Interviewer: The target is a PilZ domain-containing protein from Pseudomonas, with the sequence: MTITTKDWIAQIDRMPGAASFRTFGTVTVANSGITARLVLSEVQDKSYDLRLDLKIEDTGAIALQVLTDRFVEYRVAGESNVTGVSIFFEGKLLHHIDKVLITA

The starting minibinder is: QIFYFWYMKDKDAMSKMVSKMSSEEIIEILSEFLNDEDKDVIELIKGMSESDLRLILLAMVTAGMDKNFTPEEAKTYMREYLKQIVNNIAEENQ

The two are predicted to dock like this:
């Protein structure tokens, strides 16, 4: 399945009492019956590089046959020390985020 | 328009709306969260690519959606968030 992606960002929010980490991006899929989601990869190593999998699913619903943009986000509450994010699609590296933006 | 999707907490719809915006539209929206003290930030965003501007706007509004702020709390939070993100991106481009 052919996809394109854009506008990736990773962010650690250090707001007291409400710390969180998130990664999001935009995925262009072939039609409006295709969904996308971003999940934690089962394979991780001990580095500070977080591995995520982009999952694409054809729902089988009747759909407009037009390129459709999908927002995907992985978000987890709590403090984080992630310094980079690797995003995989079908077992291959799709995109790597070199810097995790920090806000408070 | 942009606040409507914010109250609905629909990040996918927000992303679609942002993807249709020009650099000028994005700069105008971002500038509404800034004041006279933020001239340095305003100059930075005017020099940014459409891709970076889109990324900044989307990051800012979706962060606000996650916080369940009142409109006034959101405005204060968004100003500080925007300044931090813009400075981080500007440093990355050096």
């Amino acid at each position: 399945m052919t996809i394109t992606t854009k506008d990736w960002i990773a962010q650690i929010d250090r707001m007291p009492g409400a710390a969180s980490f998130r990664t999001f991006g935009t995925v262009t899929v072939a039609n409006s019956g295709i969904t996308a989601r971003l999940v934690l990869s089962e394979v991780q190593d001990k580095s500070y590089d977080l591995r995520l999998d982009l999952k694409i699913e054809d729902t089988g619903a009747i759909a407009l046959q037009v390129l459709t943009d999908r927002f995907v986000e992985y978000r987890v509450a709590g403090e984080s020390n992630v310094t980079g994010v690797s995003i995989f699609f079908e077992g291959k590296l799709l995109h790597h985020i070199d810097k995790v933006l920090i806000t408070a | 328009q942009i606040f409507y999707f914010w109250y609905m907490k629909d990040k996918d719809a927000m992303s679609k709306m942002v993807s249709k915006m020009s650099s000028e539209e994005i700069i105008e929206i971002l500038s509404e969260f800034l004041n006279d003290e933020d001239k340095d930030v305003i100059e930075l965003i005017k020099g940014m690519s459409e891709s970076d501007l889109r990324l900044i706007l989307l990051a800012m509004v979706t962060a606000g959606m996650d916080k369940n702020f009142t409109p006034e709390e959101a405005k204060t939070y968004m100003r500080e968030y925007l300044k931090q993100i813009v400075n981080n991106i500007a440093e990355e481009n050096q």

Designer: Every structure and outcome here is computed, not measured.

Interviewer: Should the binder mutation K16->G be considered a gain-of-binding variant?

Designer: No, predicted binding is neutral, and the starting design stays. Glycine gives up a hydrogen bond to the backbone of target D69, but also removes a positive charge near target R70. The effects may cancel.

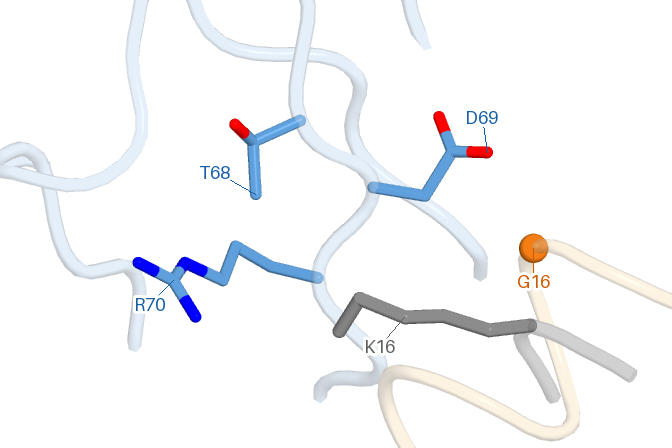
K16->G near target D69 and R70, with the old side chain gray, the new one orange and target residues blue. Throughout, dashed lines are the polar contacts of just the one model drawn; the text follows the consensus of the predictions, so the two can differ.

Interviewer: Tell me whether D12->F with I85->H affects binding.

Designer: It seems to: predicted binding weakens sharply. Binder D12 forms a salt bridge with target R70, which phenylalanine cannot do, and binder I85 rests on target L101 and T103, where histidine is more polar. The variant has no reliable pose, so the cause stays open.

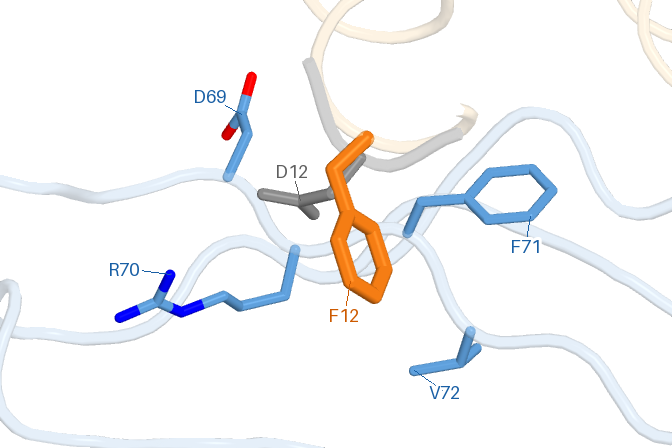
D12->F near target R70 and F71.

Interviewer: Describe the binding consequence of Y77->R.

Designer: Improvement, as predicted, so it is carried forward. The tyrosine hydrogen-bonds to target D13, whereas arginine reaches the backbone of target A104. Binder Y81 switches from target Q11 to D13, so the gain may come from adding an anchor while D13 keeps a partner.

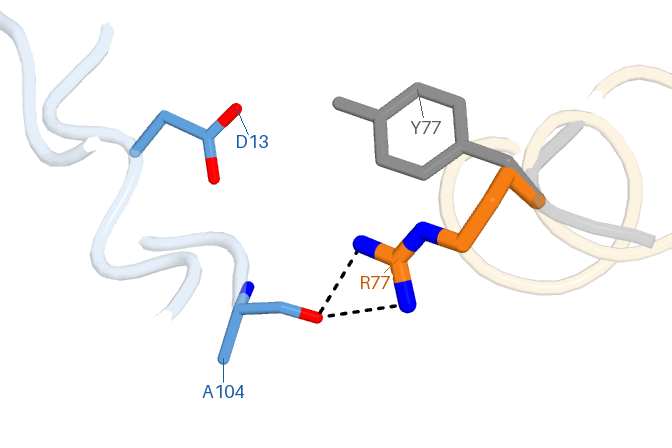
Y77->R with target D13 and A104.

Interviewer: Would R54->L with R77->H likely compromise the binder's hold?

Designer: Yes, the modelled hold is far weaker, with no dependable pose. Leucine cannot reproduce binder R54's salt bridge with target D7, and histidine may be too short to reach the target's A104 backbone. Either could be responsible.

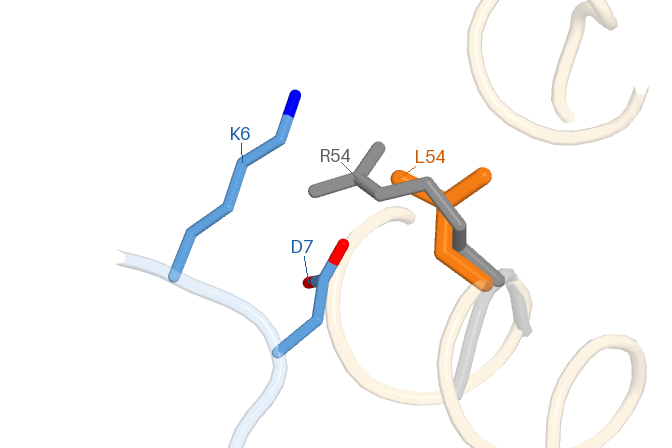
R54->L near target K6 and D7, with the variant laid onto the earlier design's pose.

Interviewer: Is it correct to say that D66->N, F69->W and E92->Q together outperform the best design so far?

Designer: No, they are predicted to underperform. In the binder's loop, D66 loses its salt bridge with target R75 and F69 its packing on target M15, and neither replacement finds a steady partner. Binder Q92 still lies against target K99, which points tentatively to the loop.

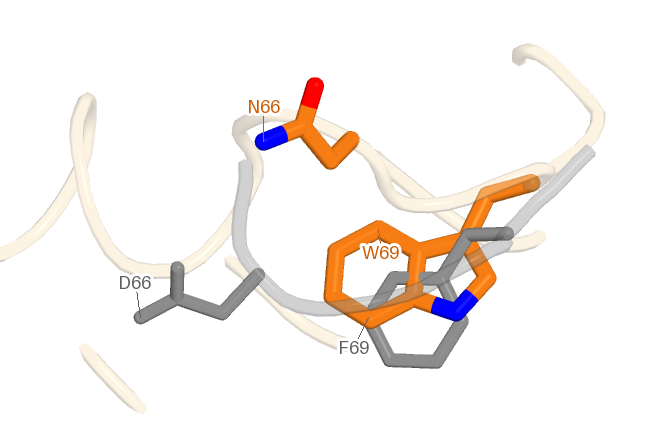
D66->N and F69->W, with the old binder laid onto the new pose and no target residue close enough to draw.

Interviewer: Does L58->M with T62->S count as a gain of binding?

Designer: No, it is predicted to lose a great deal. Binder L58 sits against target F24 and F71, and binder T62 hydrogen-bonds to target R22. Both swaps are conservative, but trade branched side chains for more mobile ones. Without a trustworthy pose, that explanation is only a guess.

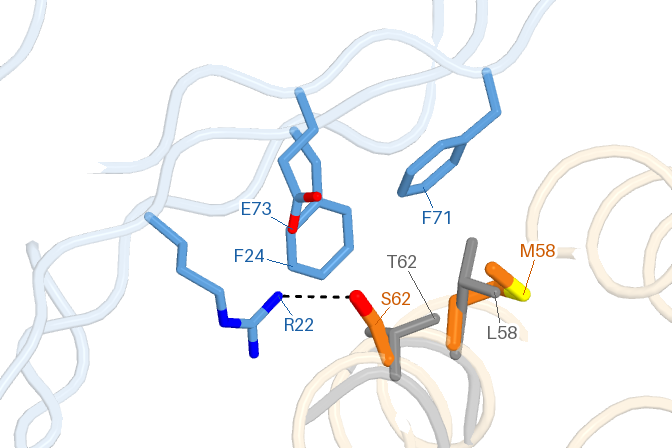
L58->M and T62->S near target R22, F24 and F71.

Interviewer: Does L58->K with A59->T affect binding?

Designer: It seems to: predicted binding improves, and both are kept. Lysine gives up leucine's contact with target F71 but still lies along F24, while adding a salt bridge to target D7 and a hydrogen bond to T26. A carbon stem with a charged tip plausibly suits that mixed surface. Binder T59 retains alanine's contacts with target R22 and F24, though its share of the gain is unknown.

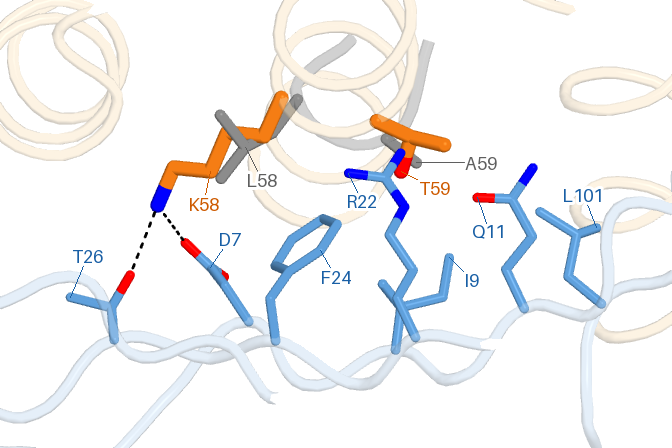
L58->K and A59->T with target D7, R22, F24 and T26.

Interviewer: What follows from K11->I, Y81->D and Q84->N?

Designer: Decline, a steep one in the prediction, leaving no credible pose. Isoleucine cannot form binder K11's salt bridge with target E73. The shorter side chains at 81 and 84 may also fall short of target Q11, T103 and A104, which the originals reach.

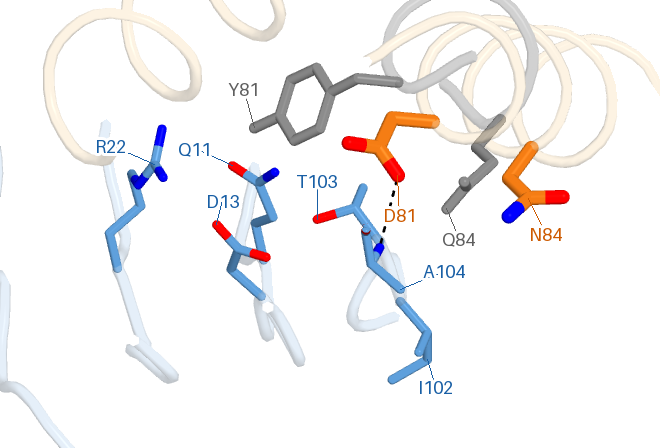
Y81->D and Q84->N near target Q11, T103 and A104.

Interviewer: Would K11->N, L55->Q and E92->Q loosen the hold?

Designer: Yes, it is predicted to loosen. Binder N11 still touches target F71 but loses the E73 salt bridge. Binder Q55 stays on target D7 and I9, adding a hydrogen bond to the W8 backbone, and Q92 stays on target K99. The lost charge pair is a likely suspect.

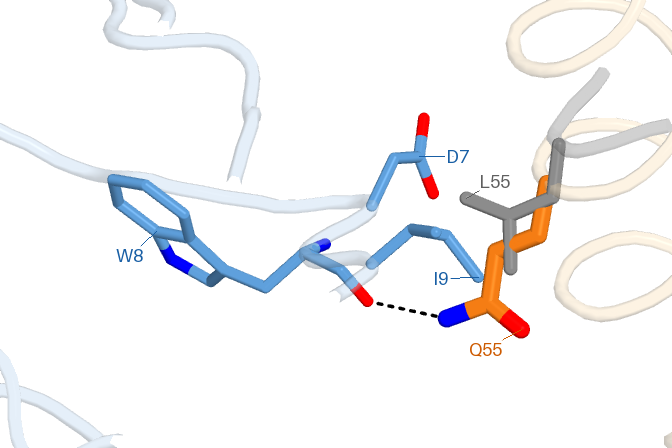
L55->Q with target D7, W8 and I9.

Interviewer: Does K11->V with N88->M outperform the best design so far?

Designer: No, it is predicted to do far worse. Methionine extends binder position 88's packing from target L101 to K99 as well. Valine keeps contact with target F71 but cannot pair with E73, and binder D66 parts from target R75. Extra nonpolar contact apparently fails to compensate.

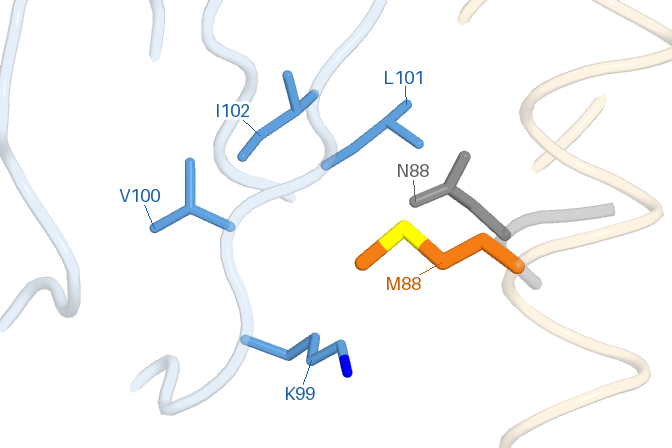
N88->M near target K99 and L101.

Interviewer: Should K11->E, D12->S and R54->Q be considered a gain-of-binding variant?

Designer: No, the predicted loss is large. The salt bridges these positions make with target E73, R70 and D7 all disappear. Binder E11 now puts a negative charge beside target E73, S12 only grazes target F71, and Q54 has no lasting contact.

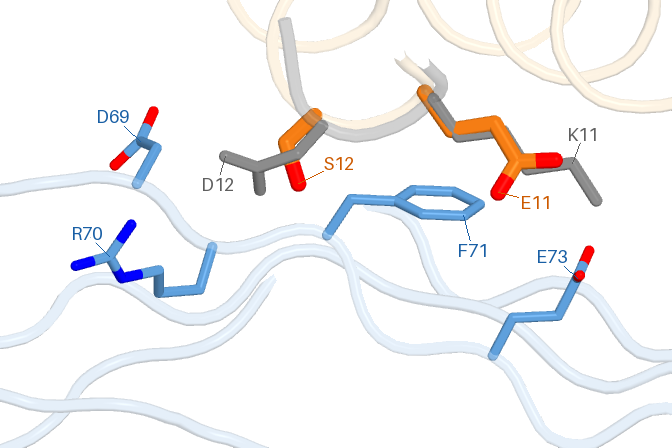
K11->E and D12->S near target R70, F71 and E73.

Interviewer: Tell me whether K11->Y, A63->V and E92->I affect binding.

Designer: They seem to: modelled binding weakens greatly. Tyrosine lies against target F71, but again the E73 pairing is gone. Binder V63 merely brushes target Q11 and R22, and I92 keeps the contact with target K99. Even an aromatic ring seems a poor substitute for the lysine, although the other mutations may contribute.

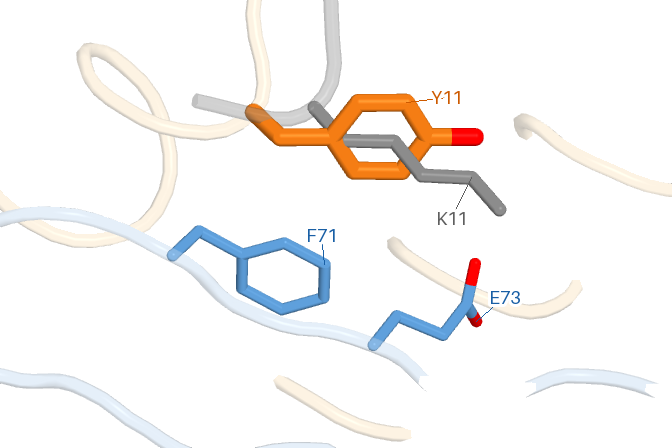
K11->Y with target F71 and E73.

Interviewer: Give me a verdict on D12->E, A63->R and N88->Q.

Designer: Improvement, by the prediction, and all three are carried forward. Binder E12 keeps aspartate's bonds to target R70 and F71 and also packs against R70. Where alanine hardly meets the target, binder R63 pairs with target D13, lies on M15 and hydrogen-bonds to the A104 backbone. Binder Q88 stays on target L101 and bonds to the I102 backbone. Longer reach may explain the gain, which comes despite binder D66 leaving target R75.

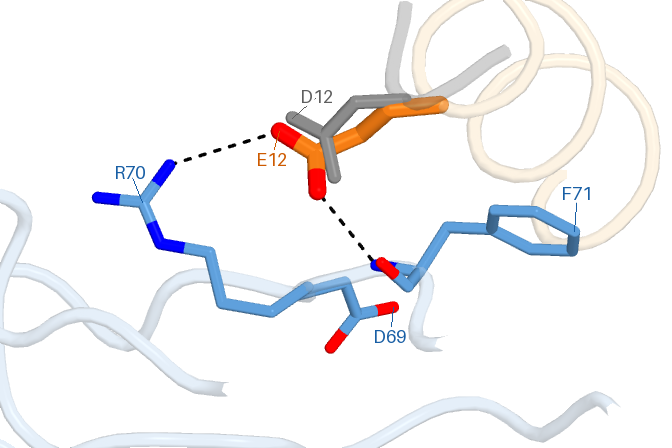
D12->E with target R70 and F71.

Interviewer: Would T62->M with E80->S likely compromise the hold?

Designer: Yes, the predicted hold weakens. Methionine spreads over target R22, F24 and F71, but threonine's hydrogen bonds to R22 are lost. Binder position 80 has no stable contact either way, so position 62 is the likelier cause.

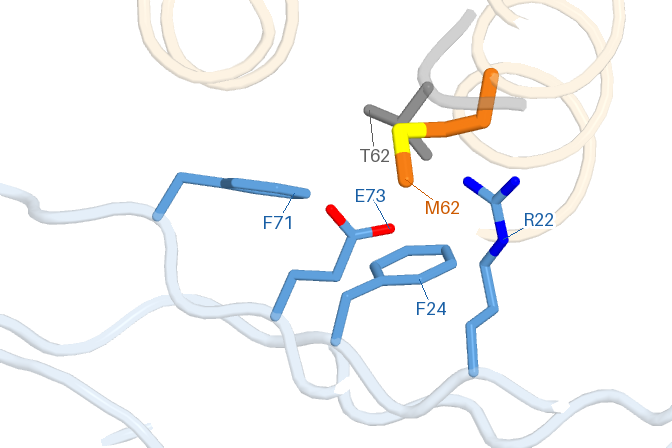
T62->M with target R22, F24 and F71.

Interviewer: Is it correct to say that E12->A outperforms the best design so far?

Designer: No, it is predicted to be on par, and E12 stays. Alanine loses the salt bridge with target R70 and the hydrogen bond to the F71 backbone, barely meeting F71 at all. Those contacts appear dispensable here, which cautions against blaming earlier losses on that salt bridge.

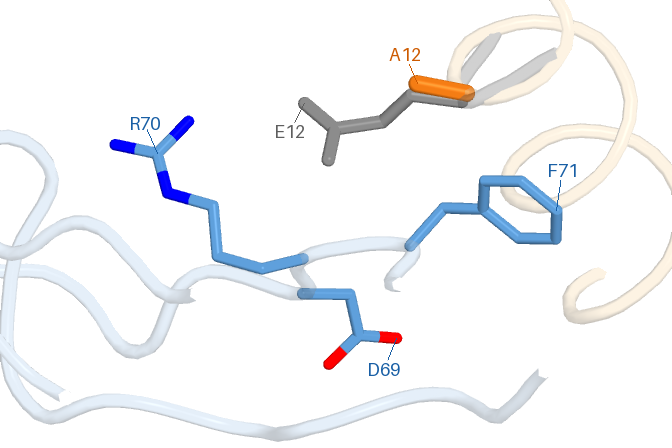
E12->A near target R70 and F71.

Interviewer: Is V18->I, S19->R and R63->S a gain-of-binding combination?

Designer: No, predicted binding is neutral, so none is kept. Binder S63 gives up arginine's contacts, including target D13, and hydrogen-bonds to target Q11 and R22 instead. Binder R19 gains a salt bridge with target D69, which serine only skims, while position 18 stays off the target. The new bonds may offset the lost ones.

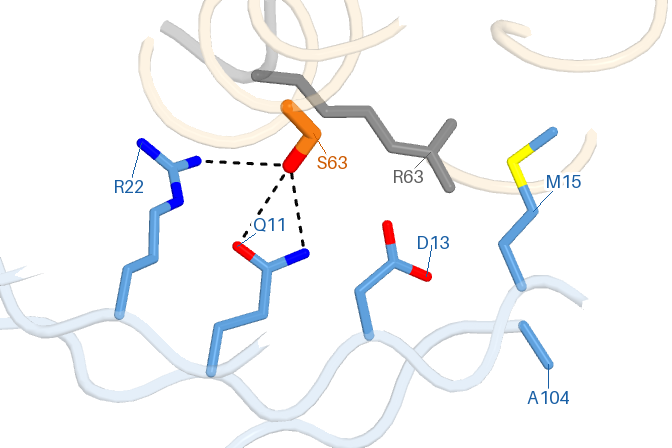
R63->S with target Q11, D13, M15, R22 and A104.

Interviewer: Do L55->M, T59->V and T62->F affect binding?

Designer: They seem to: predicted binding falls steeply. Binder M55 keeps target I9 but leaves D7, and V59 adds packing on target I9 and F24. Binder F62 sits on target F24 and F71 without threonine's bonds to R22. As with methionine there, greasy bulk may be a poor trade for hydrogen bonding.

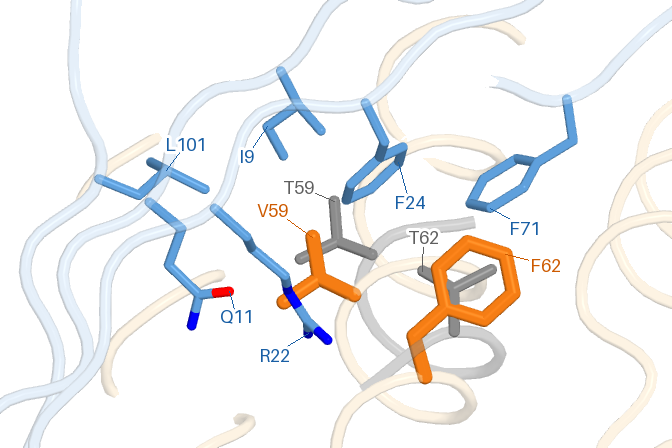
T59->V and T62->F near target I9, R22, F24 and F71.

Interviewer: Which design comes out best overall?

Designer: The one carrying D12->E, L58->K, A59->T, A63->R, Y77->R and N88->Q. Its predicted binding is far better than the start's, with a confidently modelled interface: QIFYFWYMKDKEAMSKMVSKMSSEEIIEILSEFLNDEDKDVIELIKGMSESDLRLILKTMVTRGMDKNFTPEEAKTRMREYLKQIVNQIAEENQ

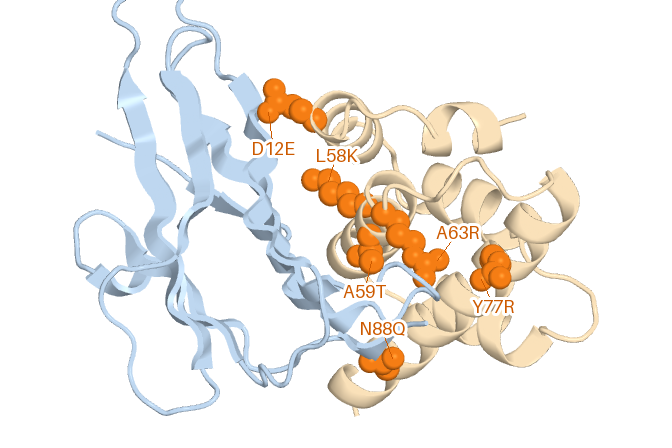
The final complex, with the target pale blue, the binder pale orange and side chains that differ from the start as orange spheres.

Interviewer: What does this target want from a binder?

Designer: The predictions favor side chains that pack against its strands while pairing with nearby polar groups. Around target F24 and F71, that means binder K11 reaching E73, K58 reaching D7 and T26, and a small, hydrogen-bonding T62 facing R22. Binder R54 also pairs with target D7, and L55 covers I9.

Near the target's C-terminus, they favor long, polar-tipped side chains: binder Y81 on target Q11 and T103, Q84 at A104, Q88 at L101 and I102, and R63 at D13. Arginine at 77 helps when introduced, though it has no steady contact in the final model. Binder positions 12 and 16 tolerate very small residues, and 63 may too, with changes elsewhere.

The predictions argue against removing the positive charge at binder position 11 or 54, or putting a large nonpolar residue at 62. Those mutations always come with others, so each warning is an inference.